# Engineering a nanobody against a Brevibacillus phage holin

The target is an LLH-family phage holin from Brevibacillus, possibly one domain of it.

Target sequence: MVTFLKGKIKKEHALRAVQYAEQAFVHLKGSEKYNEAVKYFVASMTRNKIKVTDEEVKALIESTHREWKDELNKQIK

Starting nanobody, numbered sequentially rather than by an antibody scheme: EVQLVESGGGLVQTGDSLRLSCAASGSISDLYFMAWFRQAPGKQRELVARVDDDGTTEYADFAKVRFTISRDTAKQTVYLQMSSLRPEDTAVYYCAVFANGRLYWGQGTQVTVSS

Predicted complex (target, then binder):
Amino acid sequence: MVTFLKGKIKKEHALRAVQYAEQAFVHLKGSEKYNEAVKYFVASMTRNKIKVTDEEVKALIESTHREWKDELNKQIK
Amino acid sequence: EVQLVESGGGLVQTGDSLRLSCAASGSISDLYFMAWFRQAPGKQRELVARVDDDGTTEYADFAKVRFTISRDTAKQTVYLQMSSLRPEDTAVYYCAVFANGRLYWGQGTQVTVSS
Repeated sequence: MVTFLKGKIKKEHALRAVQYAEQAFVHLKGSEKYNEAVKYFVASMTRNKIKVTDEEVKALIESTHREWKDELNKQIK
Repeated sequence: EVQLVESGGGLVQTGDSLRLSCAASGSISDLYFMAWFRQAPGKQRELVARVDDDGTTEYADFAKVRFTISRDTAKQTVYLQMSSLRPEDTAVYYCAVFANGRLYWGQGTQVTVSS
């Protein structure tokens, strides 16, 4: 039960982190935007007392960014 | 639809203090944070401070000691108290609200710090 809720919180906050970075730092390069998304996400996980590994953070932000882009492409077409 | 109005900017001397205010109009649903950013001439916009819905704050390194962000939830207003101002703090300061996946921006207020 707690593990399922933590997984849901991770996904929700990863989406927030991607949305934030893309909207707040439109003029930054992709690697800089990625770093801003990671910073926001890690701060969110610390606030929620959810431990994450560097590998998990990378995987989640990258997959979330890919999903976010896919949703934007559907809206265009 | 959220509209933001900043106030409190101006011309001050090195060492002075200023308090910026930003009032949000309209209903804010699913608030994630309220924040202050700044942009100096010829530079990229940067985060100054952020206060999340649960009251947790984050500061840029340059702001950690000298600036304080706070929020009045009842008035939908965010403040930035700036102390010990320096010429390098000269910039347009922007209020931002992040809610329901969207980031809203104010028009900006100029802060100029003379030596």

All structures and binding outcomes here are predictions, with no experimental measurements behind them.

## Mutant 1: F33M+L103F

F33M+L103F gives a far worse predicted binder. In the starting nanobody, Phe33 of CDR1 lies against target Tyr20 and Tyr40, while Leu103 of CDR3 touches target Gln23 and Ala24 and forms a backbone hydrogen bond to Gln23. The mutant cannot be placed reliably on the target. Losing the ring at 33 or crowding position 103 could be responsible, but the two effects cannot be separated. The starting design remains the incumbent, the best design so far.

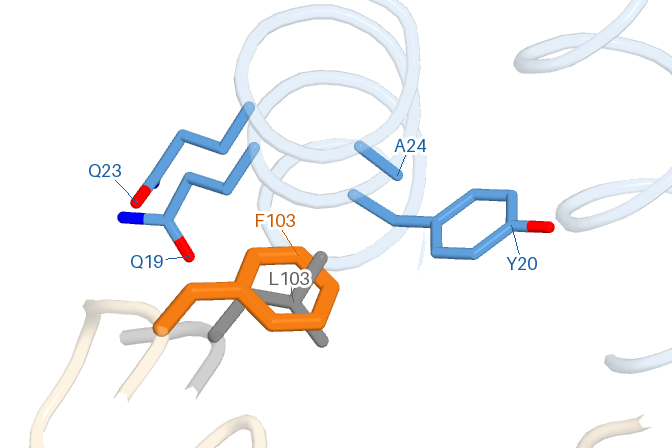
L103F is shown with target Gln19, Tyr20, Gln23 and Ala24, with the old side chain gray, the new one orange and target residues blue. Each close-up shows one of several predicted models, with close polar atoms joined by dashes; the text goes by what most predictions agree on, which may be fewer bonds.

## Mutant 2: N100D+L103I

N100D+L103I is predicted to bind more tightly than the incumbent. In CDR3, Ile103 keeps the backbone hydrogen bond and the packing against target Gln23 and Ala24, and also reaches Tyr20. Neither Asn100 nor Asp100 makes a lasting contact. Isoleucine branches closer to the backbone than leucine and may fit this helical surface better, although a contribution from the new charge at 100 cannot be excluded. Both substitutions are carried forward.

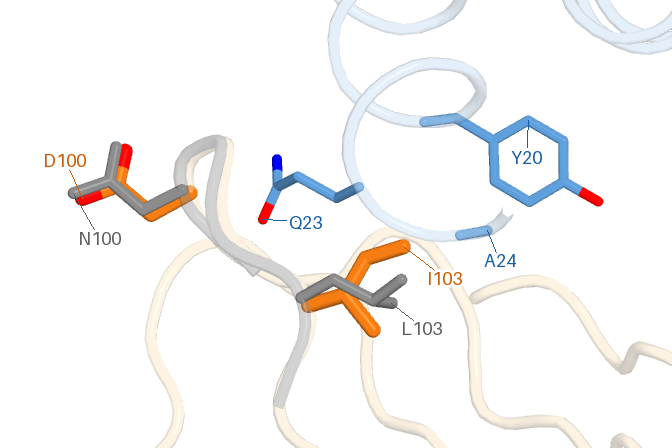
L103I and N100D are shown with target Tyr20, Gln23 and Ala24.

## Mutant 3: E58F

Following E58F, the modelled complex shows improved binding. Glu58 of CDR2 only grazes target Ala43, and Phe58 has no persistent partner on the target. An acidic side chain at the margin of the interface becomes aromatic, but the contacts do not explain the gain. E58F joins N100D and L103I in the incumbent.

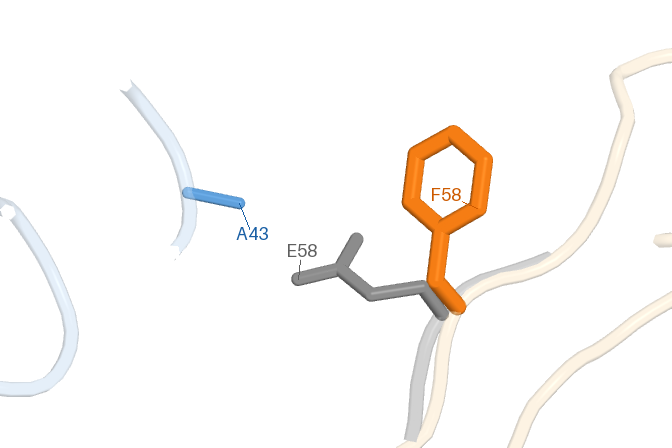
E58F is shown with target Ala43.

## Mutant 4: F98D

The predicted affinity of F98D is severely compromised. Phe98 of CDR3 rests against target Arg16, Gln19, Tyr20 and Tyr40, and with aspartate in its place no dependable binding mode emerges. A phenyl ring offers a broad nonpolar face to tyrosine rings and to the methylene groups of arginine and glutamine. A short carboxylate probably leaves that space unfilled and is costly to remove from water. The incumbent stands.

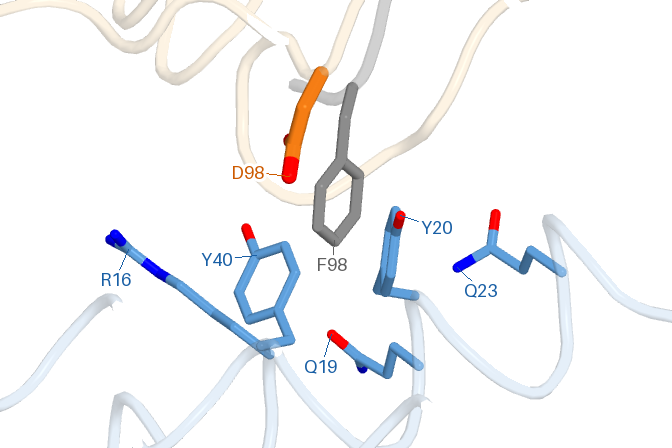
F98D is shown with target Arg16, Gln19, Tyr20 and Tyr40.

## Mutant 5: F58E+F98D

Once F58E+F98D is in place, the nanobody is expected to bind far more loosely. The first substitution restores the peripheral CDR2 glutamate, and the second removes the CDR3 ring from between target Arg16 and the tyrosines. No convincing complex results. The reversion may add to the damage, but F98D alone suffices for a loss this large. The incumbent keeps both phenylalanines.

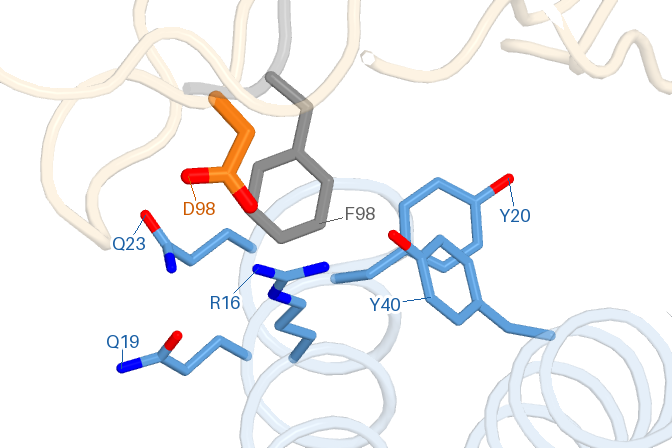
F98D appears among target Arg16, Gln19, Tyr20, Gln23 and Tyr40.

## Mutant 6: A99S

The A99S mutant shows essentially unchanged binding in the prediction. Although position 99 adjoins Phe98 in CDR3, neither alanine nor serine engages the target consistently. The added hydroxyl presumably has little to gain or disturb, and the incumbent retains Ala99.

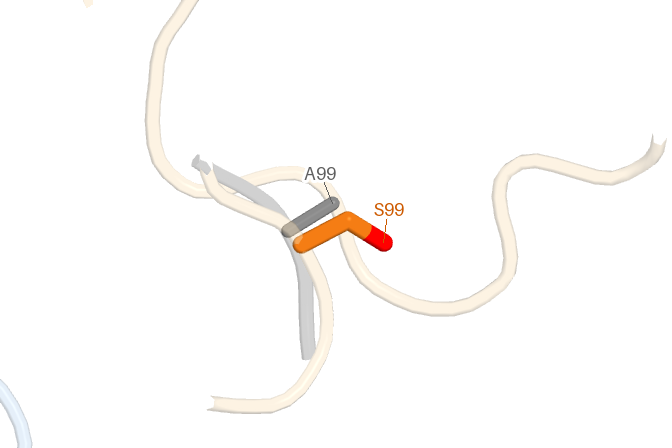
A99S is shown with no target residue near enough to draw.

## Mutant 7: T56G+F98D

T56G+F98D yields a much worse binder by computation. Thr56 of CDR2 touches target Arg47 in the starting design but has no stable contact in the incumbent. Glycine could loosen that loop, yet the loss of Phe98 packing is enough to account for the mutant's lack of a well-defined placement. Neither substitution is kept.

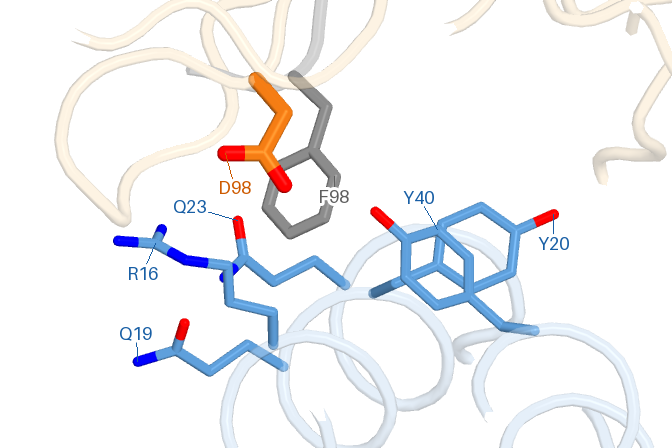
F98D is drawn beside target Arg16, Gln19, Tyr20 and Tyr40.

## Mutant 8: G101T

G101T is predicted to bind more loosely than the incumbent. Gly101 of CDR3 forms a backbone hydrogen bond to target Gln23. Thr101 preserves that bond and adds packing against Gln19, so the contacts alone do not account for the loss. One possibility is that a beta-branched residue strains the loop at this point. Gly101 stays.

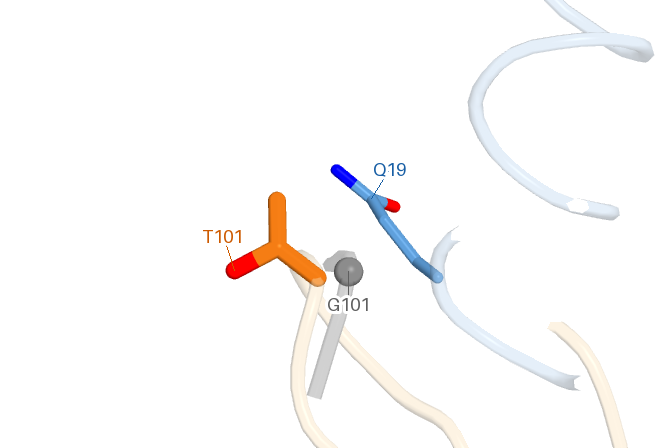
G101T is shown with target Gln19.

## Mutant 9: F98D+A99S

Following F98D+A99S, predicted binding is greatly impaired. The packing of Phe98 against target Arg16, Gln19, Tyr20 and Tyr40 gives way to an uncertain arrangement of the two proteins. Taken singly, A99S is neutral and F98D is severely damaging, so the aspartate is the likely cause and the neighbouring serine offers no rescue. The incumbent is unchanged.

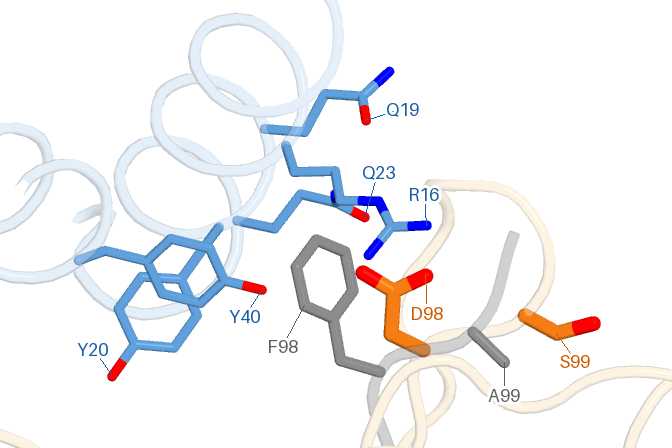
F98D and A99S are shown with target Arg16, Gln19, Tyr20 and Tyr40.

## Mutant 10: D54P+F98V

The computed affinity of D54P+F98V is badly compromised. Asp54 of CDR2 lies against target Arg47 and forms a salt bridge with it, which proline cannot do. Valine keeps position 98 nonpolar but is probably too short to span the surface that phenylalanine covers. The mutant has no reliable docking geometry, and either substitution could contribute. Both are discarded.

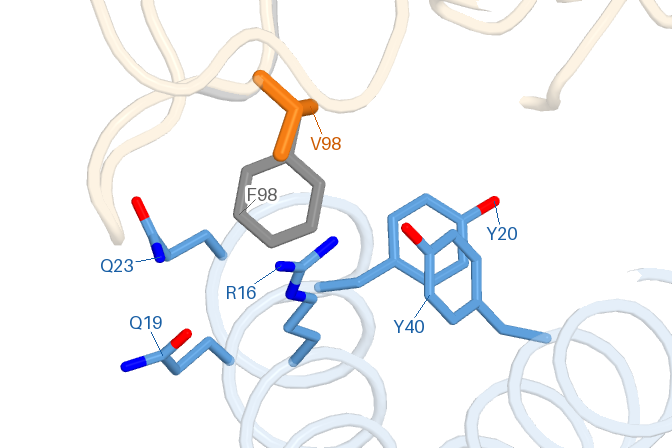
F98V is laid onto the earlier design's pose, beside target Arg16, Gln19, Tyr20 and Tyr40.

## Mutant 11: F98I

With F98I in place, the nanobody is predicted to hold the target far more loosely. Isoleucine is large and hydrophobic, yet no credible complex forms when it replaces the ring beside target Tyr20 and Tyr40. This single substitution suggests that charge is not the whole problem with aspartate: the site seems to need the reach and flat shape of phenylalanine. The incumbent keeps Phe98.

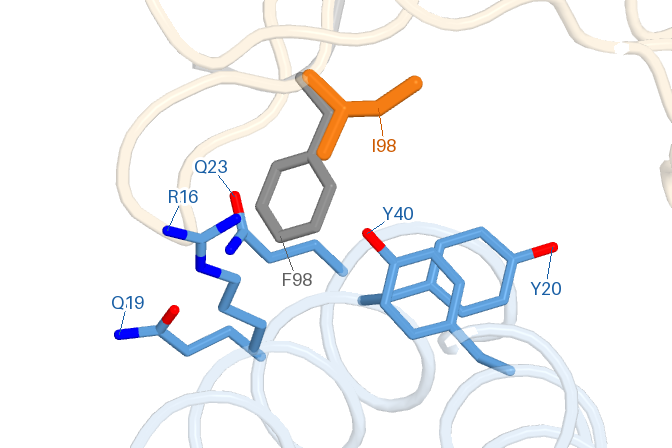
F98I is overlaid on the earlier design's pose, with target Arg16, Gln19, Tyr20 and Tyr40.

## Mutant 12: F98E+G101L

The F98E+G101L mutant shows much poorer predicted binding. Glutamate reaches farther than aspartate but still brings a charge to the site of Phe98's aromatic packing. Leucine adds bulk where the CDR3 backbone bonds to target Gln23. With no trustworthy complex to inspect, the earlier results at 98 make glutamate the stronger suspect. The incumbent stands.

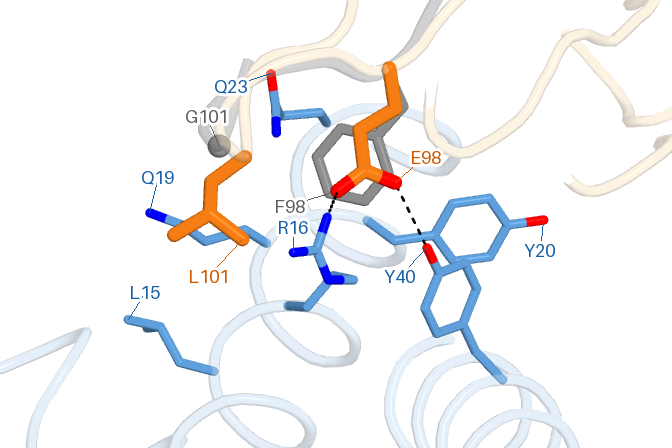
F98E and G101L are shown with target Leu15, Arg16, Gln19, Tyr20 and Tyr40.

## Mutant 13: G101L

G101L brings no appreciable change in predicted binding. Leu101 keeps the backbone hydrogen bond to target Gln23 and gains packing against Leu15 and Arg16. In the nanobody framework, Phe37 now touches target Tyr20, and Arg45 hydrogen-bonds to the backbone of target Gln23. These additions bring no net benefit, so the incumbent keeps Gly101.

Tolerance of leucine shows that glycine is not essential here, which fits a specific difficulty with threonine. It also points to F98E as the damaging substitution in mutant 12.

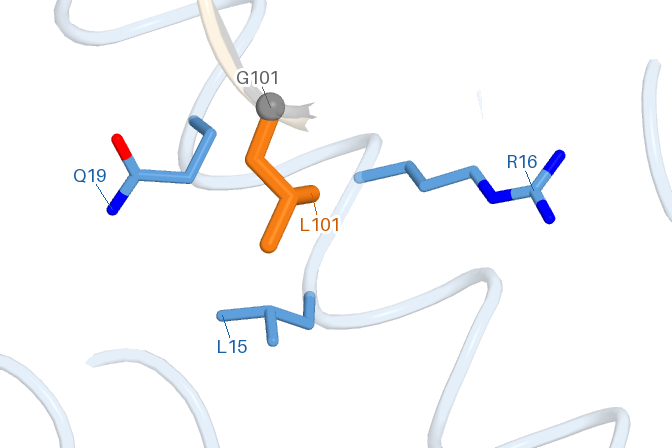
G101L is shown with target Leu15, Arg16 and Gln19.

## Mutant 14: Y32L+I103L

Y32L+I103L is expected to bind more weakly than the incumbent. Leu32 in CDR1 still meets target Arg16, as Tyr32 does, but has no aromatic face to offer the arginine. Leu103 retains its contacts with target Gln23 and Ala24 while losing Tyr20. That loss agrees with the proposed advantage of isoleucine in mutant 2, although neither mutant isolates it. Tyr32 and Ile103 stay.

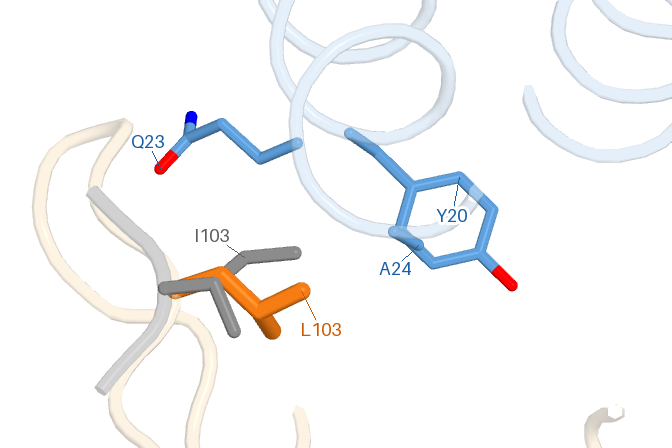
I103L is shown with target Tyr20, Gln23 and Ala24.

## Mutant 15: D54G+F98W

Following D54G+F98W, computed binding is severely impaired. Glycine removes the CDR2 carboxylate that pairs with target Arg47. Tryptophan keeps position 98 aromatic, but its double ring may be too large for the space by target Tyr20 and Tyr40. The mutant finds no clear position on the target, and the blame cannot be assigned to one substitution. Neither is carried forward.

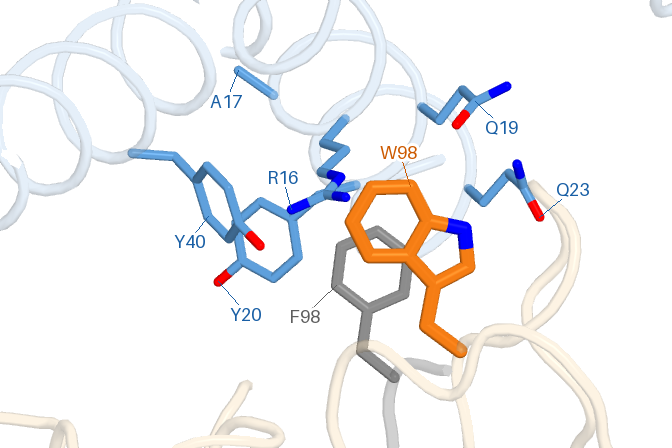
F98W is shown with target Arg16, Ala17, Gln19, Tyr20 and Tyr40.

## Mutant 16: Y32W

The predicted affinity of Y32W falls sharply. Trp32 still lies against target Arg16, but Phe98 loses its own contact with that arginine, and Ile103 loses target Tyr20. The larger CDR1 ring appears to disturb the seating of CDR3, so a substitution can keep its local contact and still harm the wider interface. The incumbent retains Tyr32.

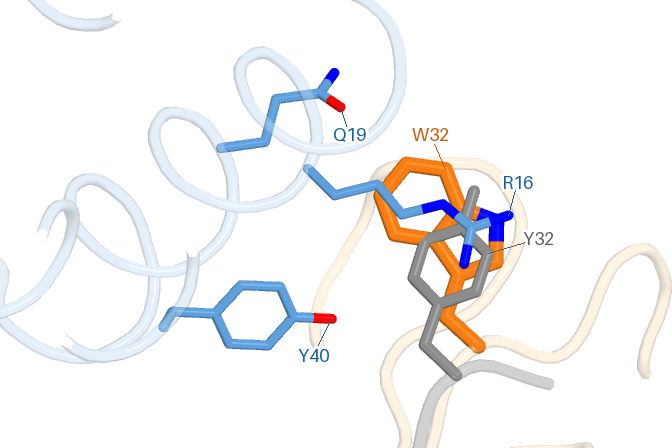
Y32W is shown with target Arg16, Gln19 and Tyr40.

## Mutant 17: F98A

Once F98A is introduced, the nanobody is modelled as binding far more loosely. Alanine cuts the side chain that touches target Arg16, Gln19, Tyr20 and Tyr40 back to a methyl group, and no reliable complex remains. Because it adds neither charge nor bulk, this is the most direct evidence that the ring itself matters. The incumbent stands.

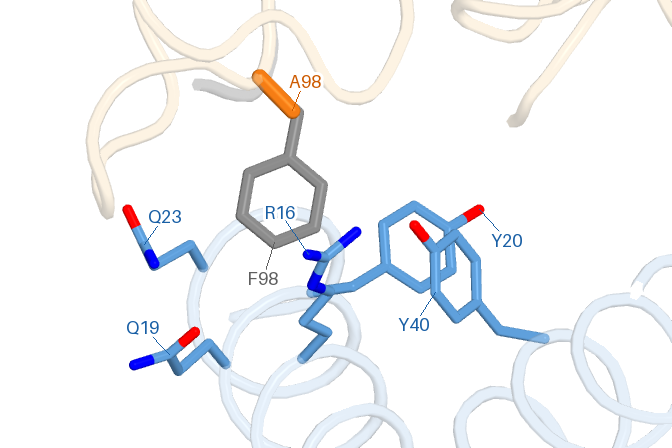
F98A is placed on the earlier design's pose, with target Arg16, Gln19, Tyr20 and Tyr40.

## Mutant 18: F98E+G101R

The F98E+G101R mutant shows far poorer binding in the model. CDR3 trades its phenyl ring for a carboxylate and gains a long cation at the residue whose backbone bonds to target Gln23. The binding geometry is too uncertain to assign new contacts. Loss of Phe98 is a plausible explanation, and the arginine's own effect is unknown. Neither substitution is kept.

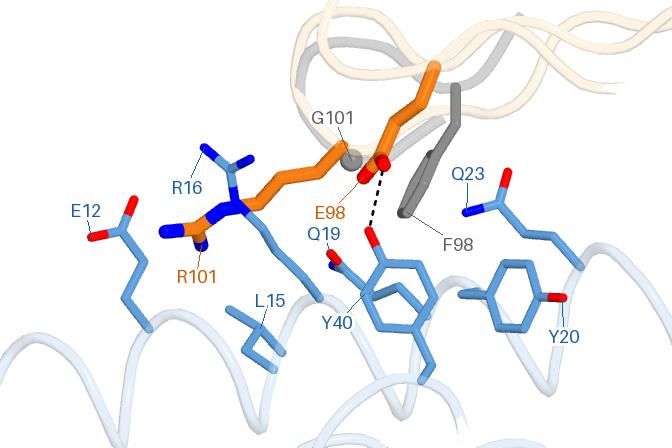
F98E and G101R are shown with target Glu12, Leu15, Arg16, Tyr20 and Tyr40.

## Mutant 19: F98N+G101R

F98N+G101R makes a far worse predicted binder. Asparagine is uncharged, but it is small and polar, and probably cannot replace the ring against the target tyrosines. With Arg101 again present, the amide gives no more convincing a complex than glutamate does, consistent with lost packing as the main problem. The incumbent is retained.

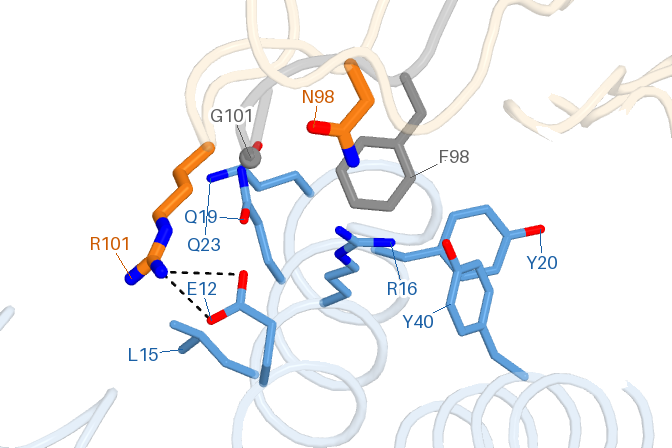
F98N and G101R are shown with target Glu12, Leu15, Arg16, Tyr20 and Tyr40.

## The final design

The best design overall is mutant 3, which carries E58F+N100D+L103I relative to the starting nanobody. It is predicted to bind better than the start, and its interface is modelled with moderate confidence.

Final sequence: EVQLVESGGGLVQTGDSLRLSCAASGSISDLYFMAWFRQAPGKQRELVARVDDDGTTFYADFAKVRFTISRDTAKQTVYLQMSSLRPEDTAVYYCAVFADGRIYWGQGTQVTVSS

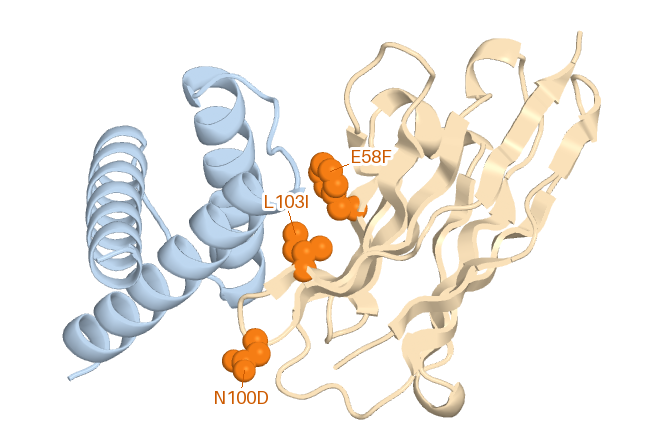
The final complex is shown with the target pale blue, the nanobody pale orange and the side chains changed by E58F+N100D+L103I as orange spheres.

## What this target wants from a binder

The predictions favor closely fitted aromatic and aliphatic packing on the target surface formed by Arg16, Gln19, Tyr20, Gln23, Ala24 and Tyr40. Nanobody Phe98 is central, since every mutant that replaces it fares far worse. Isoleucine appears to suit position 103, where it reaches target Tyr20, and tyrosine suits position 32 against target Arg16. The backbones of Gly101 and Ile103 hydrogen-bond to target Gln23.

Around this core, nanobody Phe33 meets both target tyrosines, and Asp54 pairs with target Arg47. An aromatic residue and an acid are the prudent choices there, although neither position is varied alone. Nanobody Phe37, Arg45 and Trp105 contact the region of target Ala24 and Phe25, and nanobody Arg50 rests on target Tyr40, all without being tested. Away from the steady contacts, phenylalanine is favored over glutamate at 58 for reasons that remain unclear, and the separate value of Asp100 is unknown.

The predictions argue against small, polar, acidic or beta-branched residues at 98, tryptophan at 32 and threonine at 101. Serine at 99 and leucine at 101 are tolerated without gain. Overall, they favor preserving the fit around Phe98 over simply adding contacts.